# Antibody substitutions against an ATP synthase subunit

The target is the ATP synthase F1 complex delta/epsilon subunit N-terminal domain-containing protein from the Patescibacteria group.

Target sequence: MELQLTIRSREGVLFTDTVQSLTAKNSSGTFDILPEHENFITLVDESVAVTTSAGQRITIPISNALLKVSRNQVSIYLGIRK

Starting antibody Fv, numbered sequentially along each chain: VH: QVQLQESGPGLVKPSETLSLTCTVSGGSVGENYYYWGWIRQPPGKGLEWIGSINDGRSTYYNPSLKSRVTISVDTSKNQFSLKMNSMTAADTAVYYCARELYFIIEDSSGNLQLSRNYWGQGTLVTVSS VL: QSALTQPPSVSGAPGQRVAISCTGSSANIGSGNFVHWYQQLPRTAPKLLIYGNNKRPSGVPDRFSGSQSGTSASLVITGLQPEDEADYFCQSYDFSKKADVFGTGTKVTVL

Computed backbone of the complex, before any changes:
Amino acid sequence: MELQLTIRSREGVLFTDTVQSLTAKNSSGTFDILPEHENFITLVDESVAVTTSAGQRITIPISNALLKVSRNQVSIYLGIRK
Amino acid sequence: QVQLQESGPGLVKPSETLSLTCTVSGGSVGENYYYWGWIRQPPGKGLEWIGSINDGRSTYYNPSLKSRVTISVDTSKNQFSLKMNSMTAADTAVYYCARELYFIIEDSSGNLQLSRNYWGQGTLVTVSS
Amino acid sequence: QSALTQPPSVSGAPGQRVAISCTGSSANIGSGNFVHWYQQLPRTAPKLLIYGNNKRPSGVPDRFSGSQSGTSASLVITGLQPEDEADYFCQSYDFSKKADVFGTGTKVTVL
Repeated sequence: MELQLTIRSREGVLFTDTVQSLTAKNSSGTFDILPEHENFITLVDESVAVTTSAGQRITIPISNALLKVSRNQVSIYLGIRK
Repeated sequence: QVQLQESGPGLVKPSETLSLTCTVSGGSVGENYYYWGWIRQPPGKGLEWIGSINDGRSTYYNPSLKSRVTISVDTSKNQFSLKMNSMTAADTAVYYCARELYFIIEDSSGNLQLSRNYWGQGTLVTVSS
Repeated sequence: QSALTQPPSVSGAPGQRVAISCTGSSANIGSGNFVHWYQQLPRTAPKLLIYGNNKRPSGVPDRFSGSQSGTSASLVITGLQPEDEADYFCQSYDFSKKADVFGTGTKVTVL
């Protein structure tokens, strides 16, 4: 069971992959998302770290983004400004 | 859609300094999740990375060119620039600016990985008397 | 001396499959560094074709695919089309050179 990750800016999709896990940071601190995670929306910053299907750990820098989890789909929308 | 456009002189005399500017539209050079890079290609030959900059993080240079290259950002003009000193005939090339996505691969000792997801059209710089 | 070596040329008829190798070393691809691929049509700027070994950006047809194994990578084009005639470059980070390096380039000719 894996997560489908999409990172998108106003210009389109910047990154997509199937990942085993995702780690992000919101105002409450660092948290993990695994498959079958409950639906969840939060603001995230700094970076997102993922473990790919091949087991490789990758950190993808982000800034002021909205993260949404639904049914093993993780969508990250970059470029959210105040 | 983001667009990048190089500008600067097409002819530079030997020993002089090249100055090129890349103007970004449809996006911001100040966004901290992109690097902005310069790559060159001698006529009929392959690609050589010159350097990359992120406003607010770091600047990285190809060590083979580092002693004579400076890359900078001007967020008020939404531009980034290349300055290369001591030009020679070997520096004749098409110079491209590019927007770069970066990744950090923890298994590789945290190496910064860059892909060039948008390129300018390129500008030919000829070094000649 | 290029850190990433590609065949100078490959060719195929329309509809056929061609593969382009990118041979690296333990200092680049073999360290687990990503391989990216760029397509350069005649007299144009390169365009990103494959990133992160095997991912396609939006707008790149699924007949382009990438893979990586050991110290090498491969770009495969299936269903070869006349518009695929271009130069193709791989790219990876090389930690011994402390630089991004591009492959030697491969010209694809459609017969």

All structures and effects described here are computational predictions, and real binding may differ.

## Trial 1

Q: Heavy-chain Y102, in CDR-H3, rests against target P61. What does Y102H do to the starting design, our first reference?

A: It ranks worse. Histidine still touches P61, and heavy-chain I104 gains contact with target T59, but the smaller, more polar ring probably covers the proline less well.

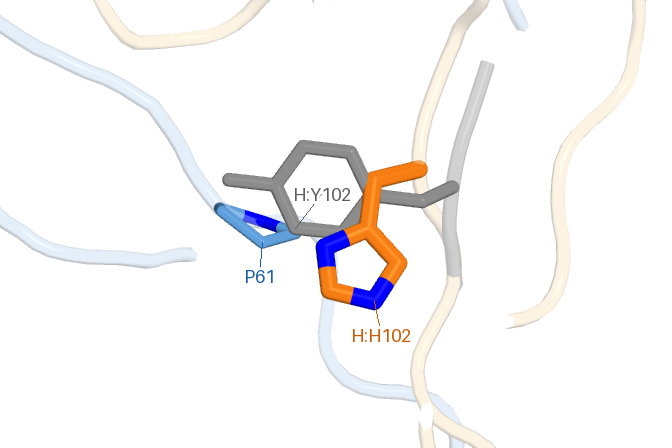
Heavy-chain Y102H beside target P61, with the old side chain gray, the new one orange and the target blue. The close-ups each come from a single predicted structure, whose polar contacts are dashed; only those that persist from model to model count as bonds in the text.

## Trial 2

Q: Heavy-chain Y34, in CDR-H1, packs against target L14. How does Y34I fare?

A: The calculation strongly disfavors it and finds no reliable binding pose. Isoleucine is hydrophobic, but may lack the reach and flat face that tyrosine offers L14.

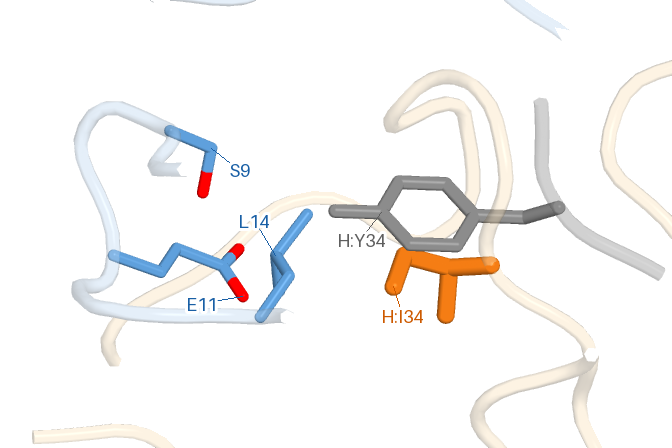
Heavy-chain Y34I with target S9, E11 and L14.

## Trial 3

Q: Light-chain F34, in CDR-L1, lies against target I58. What follows from F34N?

A: Predicted binding is greatly reduced, and the model cannot place the antibody with confidence. A small polar amide is probably a poor partner for the nonpolar I58.

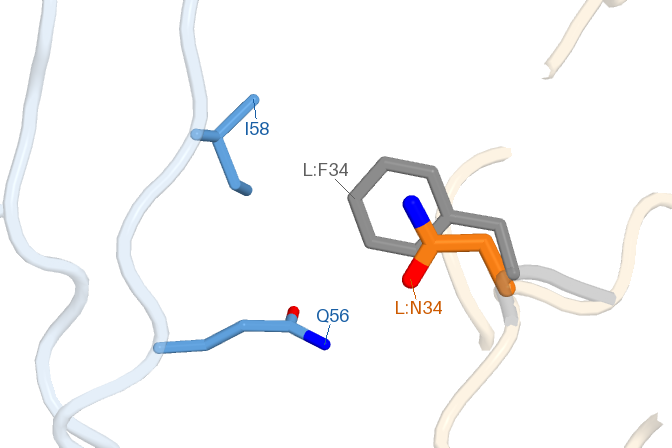
Light-chain F34N, laid onto the earlier design's pose, with target Q56 and I58.

## Trial 4

Q: Heavy-chain I105, in CDR-H3, leans on target Q56. What happens with I105S?

A: It ranks far worse, with no dependable pose. Although Q56 is polar, this position may need the nonpolar bulk that serine lacks.

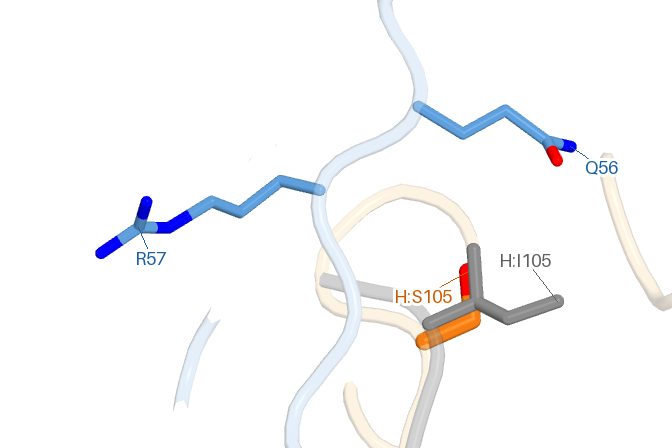
Heavy-chain I105S with target Q56 and R57.

## Trial 5

Q: Threonine shares isoleucine's branched shape. How does heavy-chain I105T do at the same contact with target Q56?

A: It too is far inferior by the score, and its pose is uncertain. Branching alone appears insufficient when the side chain is shorter and more polar.

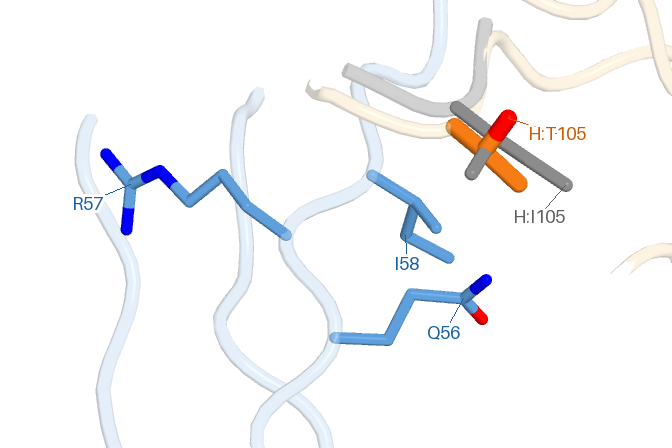
Heavy-chain I105T with target Q56, R57 and I58.

## Trial 6

Q: In heavy-chain CDR-H3, F103 packs against target F15, I58 and I60, I104 makes a backbone-to-backbone hydrogen bond with target T59, and S115 has no lasting target contact. What does F103W/I104T/S115M do?

A: The combination ranks better and becomes the reference. W103 meets the same residues, T104 keeps the backbone bond, and M115 stays off the target. Heavy-chain Y33 gains target P61, while heavy-chain I105 loses target Q56. Tryptophan may cover the hydrophobic patch more fully, but this trial cannot apportion the credit.

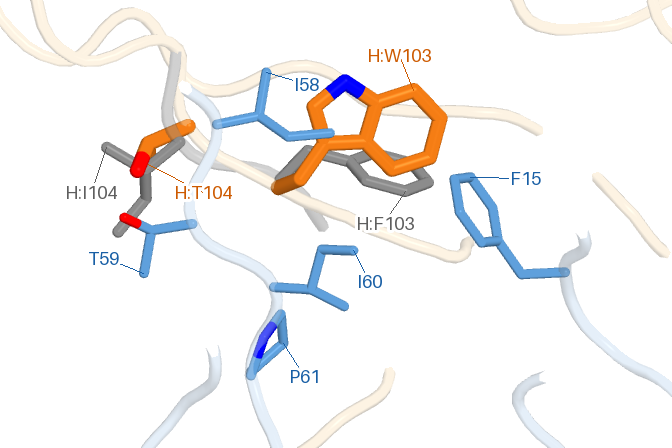
Heavy-chain F103W and I104T with target F15, I58, T59, I60 and P61.

## Trial 7

Q: Back at light-chain F34, which touches target I58, what is the effect of F34Y?

A: Predicted binding is improved, so this is the new reference. Tyrosine keeps I58, adds contact with target F15 and D17, and hydrogen-bonds to D17. Target Q56 regains heavy-chain I105 and trades its hydrogen bond with light-chain G32 for bonds with light-chain S31 and N33. The ring probably preserves the packing while the hydroxyl serves the patch's polar rim.

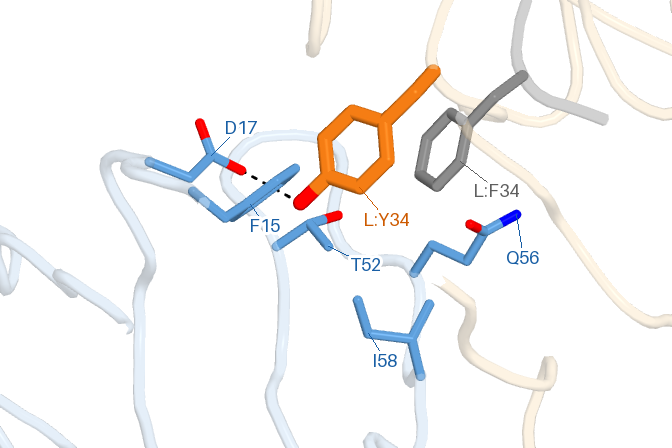
Light-chain F34Y with target F15, D17, Q56 and I58.

## Trial 8

Q: Light-chain Y51, a framework residue, packs against target F15 and hydrogen-bonds to target T16, including its backbone. How does Y51I compare?

A: It is disfavored by the calculation. Isoleucine makes no persistent target contact, and losing both the ring packing and the hydrogen bonds is the likely cost.

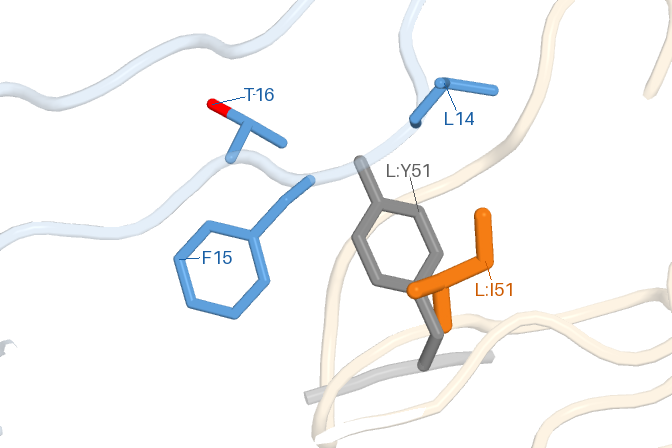
Light-chain Y51I with target L14, F15 and T16.

## Trial 9

Q: Heavy-chain N32, in CDR-H1, hydrogen-bonds to target S63. What comes of N32D?

A: Predicted binding is essentially unchanged, and the reference stays. Aspartate touches S63 without the hydrogen bond, suggesting that this bond contributes little.

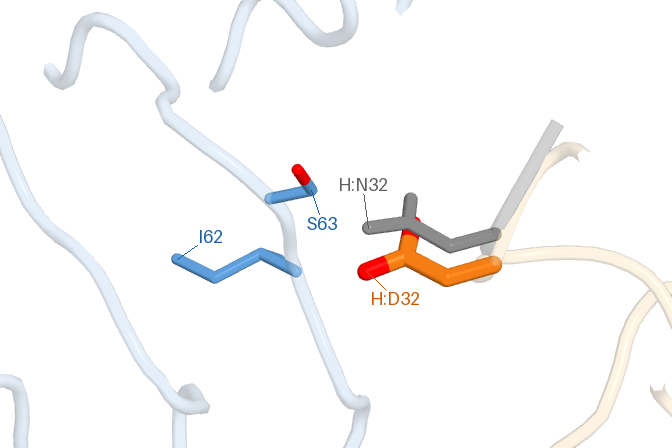
Heavy-chain N32D with target I62 and S63.

## Trial 10

Q: Heavy-chain L101, in CDR-H3, contacts target L14. Where does L101F rank?

A: It ranks better and is carried forward as the reference. Phenylalanine keeps L14 and extends to target F15, I60 and P61, probably filling a hydrophobic space that leucine leaves open. Heavy-chain V2 and Y118 gain contact with target E11, and heavy-chain Y33 with target S63. Light-chain S31 and N33 lose their bonds to target Q56, and light-chain Y34 leaves F15.

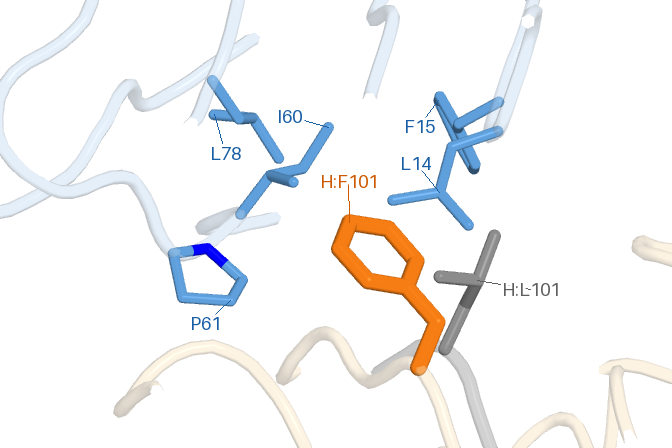
Heavy-chain L101F with target L14, F15, I60, P61 and L78.

## Trial 11

Q: Heavy-chain Y102 still rests on target P61, now with F101 beside it. What does Y102H do in this setting?

A: Once again it is inferior by the score. Histidine holds on to P61, but heavy-chain Y33 and F101 both lose it. Tyrosine may help organize the aromatic cluster around this proline.

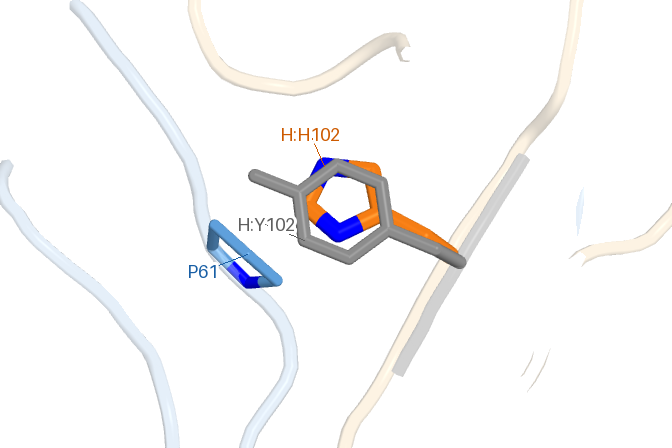
Heavy-chain Y102H with target P61.

## Trial 12

Q: Heavy-chain E31, in CDR-H1, forms a salt bridge with target R10. What is predicted for E31Y?

A: It ranks about level with the reference, which is retained. Tyrosine only grazes R10, and heavy-chain Y118 loses target E11. The salt bridge seems dispensable, perhaps because water competes for such charges.

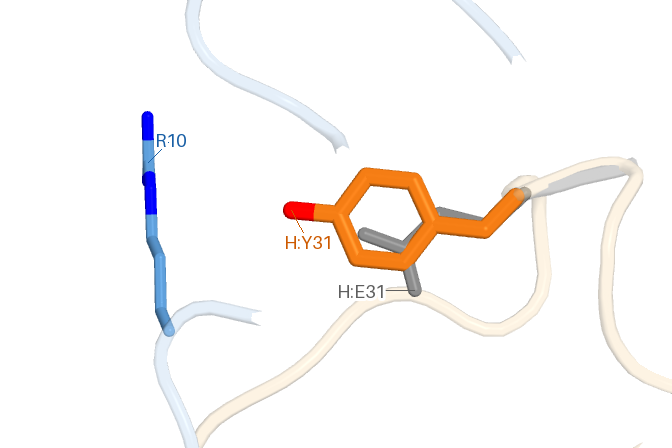
Heavy-chain E31Y with target R10.

## Trial 13

Q: Light-chain D100, in CDR-L3, has no regular contact with the target. How does D100A turn out?

A: It is predicted to destabilize the complex. Alanine also stays clear of the target, and heavy-chain Y33 loses target S63. The contacts do not readily explain the result, though aspartate may support the antibody's own loops.

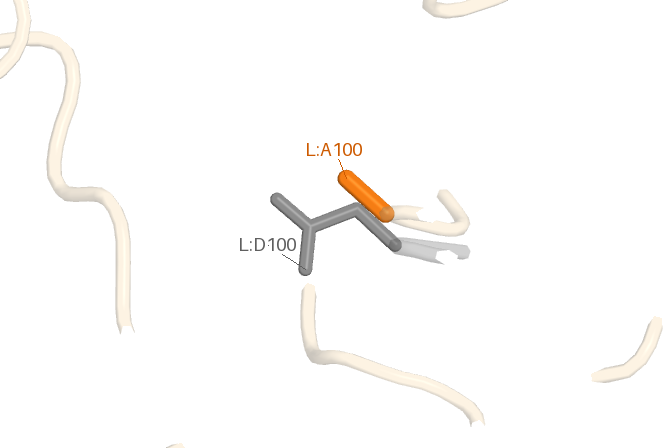
Light-chain D100A, with no target residue close enough to be drawn.

## Trial 14

Q: Heavy-chain I105 packs against target Q56. What happens when it takes a charge, as in I105E?

A: Predicted binding is sharply reduced. Glutamate touches Q56 and even hydrogen-bonds to it, while Q56 swaps its bond with light-chain G32 for one with light-chain S31. Light-chain Y34 regains target F15 and D17, but heavy-chain F101 loses F15 and heavy-chain Y33 loses target S63. Together with serine and threonine, this suggests that position 105 needs hydrophobic character, which a new hydrogen bond does not replace.

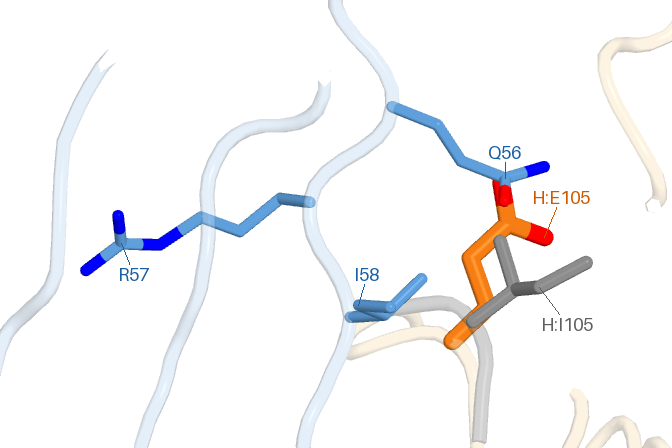
Heavy-chain I105E with target Q56, R57 and I58.

## Trial 15

Q: Heavy-chain G30, in CDR-H1, makes no sustained target contact. What does G30N do?

A: The calculation is about indifferent, and the reference stands. Asparagine does not engage the target either, and the loop apparently has room for it.

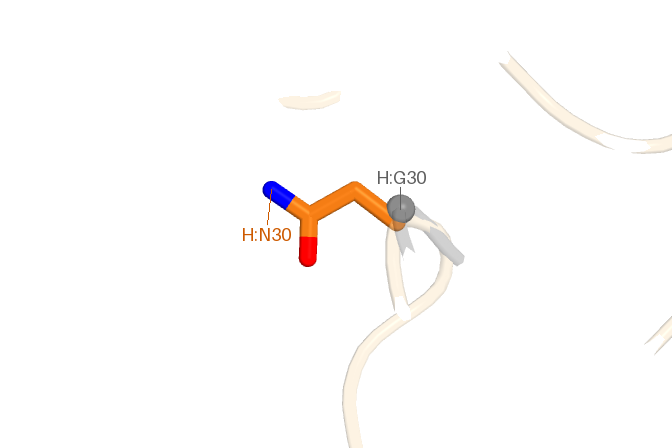
Heavy-chain G30N, with no target residue near enough to show.

## Trial 16

Q: Heavy-chain E106, in CDR-H3, holds target R57 through packing, a backbone-to-backbone hydrogen bond and a salt bridge. Heavy-chain E31 pairs with target R10, and light-chain D100 lies off the target. How does heavy-chain E31Y/E106D with light-chain D100A fare?

A: It ranks far worse. D106 keeps the packing and backbone bond but loses the salt bridge. Y31 only brushes R10, A100 remains off the target, and heavy-chain F101 loses target P61. Since E31Y alone is neutral and D100A alone costs less, the shorter reach of aspartate probably adds to the loss, although E106D is not tested by itself.

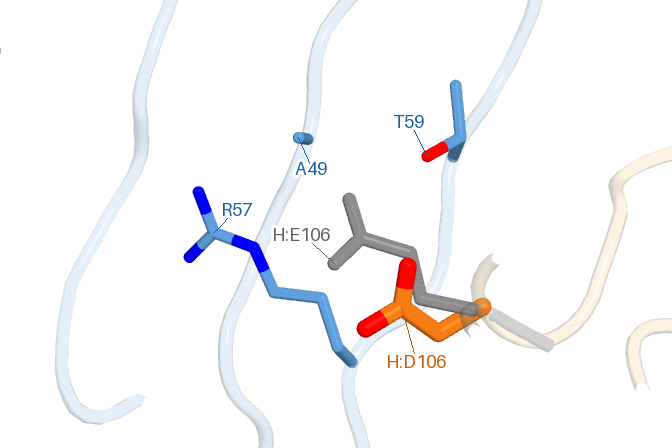
Heavy-chain E106D with target A49, R57 and T59.

## Trial 17

Q: Heavy-chain F101 sits against target L14, F15, I60 and P61. What is the effect of F101R?

A: It is predicted to destabilize the complex severely. Arginine retains only L14. Heavy-chain Y34 loses L14, and heavy-chain V2 and Y118 lose target E11. Gains by light-chain Y34 at target F15 and D17, and by light-chain K55 at target T16, do not compensate. A flexible, charged side chain probably suits this hydrophobic site poorly.

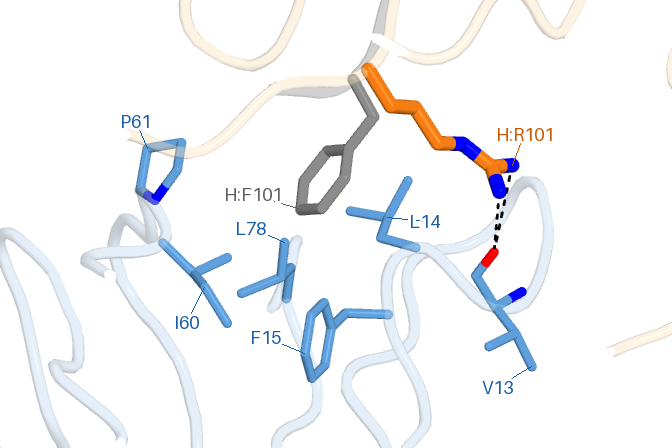
Heavy-chain F101R with target L14, F15, I60 and P61.

## Trial 18

Q: Heavy-chain T104 hydrogen-bonds to target T59, backbone to backbone. What does the reversion T104I do?

A: Predicted binding is about the same, so threonine stays. The bond persists, as expected for one that uses no side chain, and heavy-chain E106 gains contact with target I58. This suggests that the gain in trial 6 comes from F103W, S115M or both.

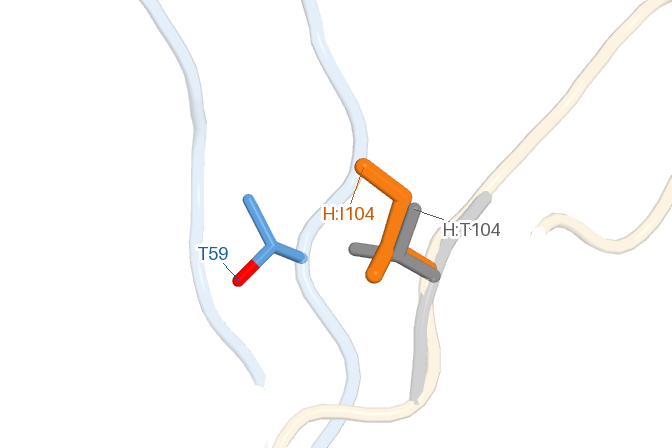
Heavy-chain T104I with target T59.

## The overall best design

The reference set in trial 10 is the best design, carrying heavy-chain L101F/F103W/I104T/S115M and light-chain F34Y. It ranks far better than the start, and its interface is predicted with confidence.

Final sequence: VH: QVQLQESGPGLVKPSETLSLTCTVSGGSVGENYYYWGWIRQPPGKGLEWIGSINDGRSTYYNPSLKSRVTISVDTSKNQFSLKMNSMTAADTAVYYCAREFYWTIEDSSGNLQLMRNYWGQGTLVTVSS VL: QSALTQPPSVSGAPGQRVAISCTGSSANIGSGNYVHWYQQLPRTAPKLLIYGNNKRPSGVPDRFSGSQSGTSASLVITGLQPEDEADYFCQSYDFSKKADVFGTGTKVTVL

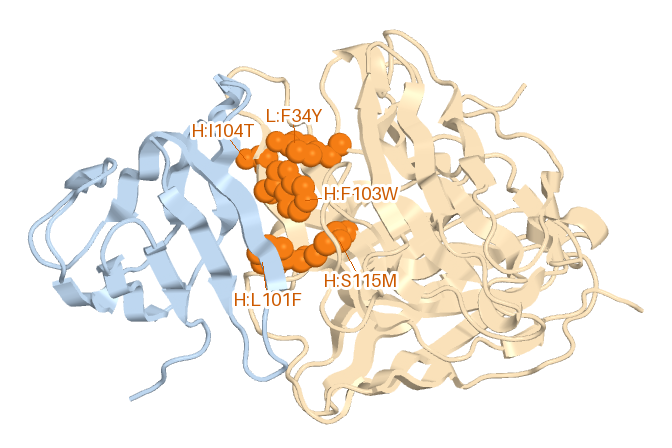
The whole final complex, with the target pale blue, the antibody pale orange and the side chains that differ from the start as orange spheres.

## What this target wants from a binder

The predictions favor aromatic coverage of the target's hydrophobic surface at L14, F15, I58, I60 and P61. Heavy-chain F101 and W103 cover its center, flanked by heavy-chain Y34 on L14 and Y102 on P61. Light-chain Y51 supplies a ring for target F15 and hydrogen bonds for target T16. Tyrosine is also preferred at light-chain 34, although its partners shift, and in the final model it packs against and hydrogen-bonds to target Q56.

Along the target strand from Q56 to T59, the calculation favors backbone pairing by heavy-chain 104 and 106. Position 104 accepts threonine or isoleucine, 105 prefers hydrophobic isoleucine, and 106 probably needs glutamate's length to form a salt bridge with target R57. Salt bridges from heavy-chain R99 to target E11 and light-chain K55 to target D17 appear in both the starting and final models but are untested. Heavy-chain 30, 31 and 32 tolerate the substitutions tried.

The predictions argue against replacing the interface rings with smaller or charged side chains, putting polar residues at heavy-chain 105, and changing light-chain D100 to alanine, even though it lies off the target.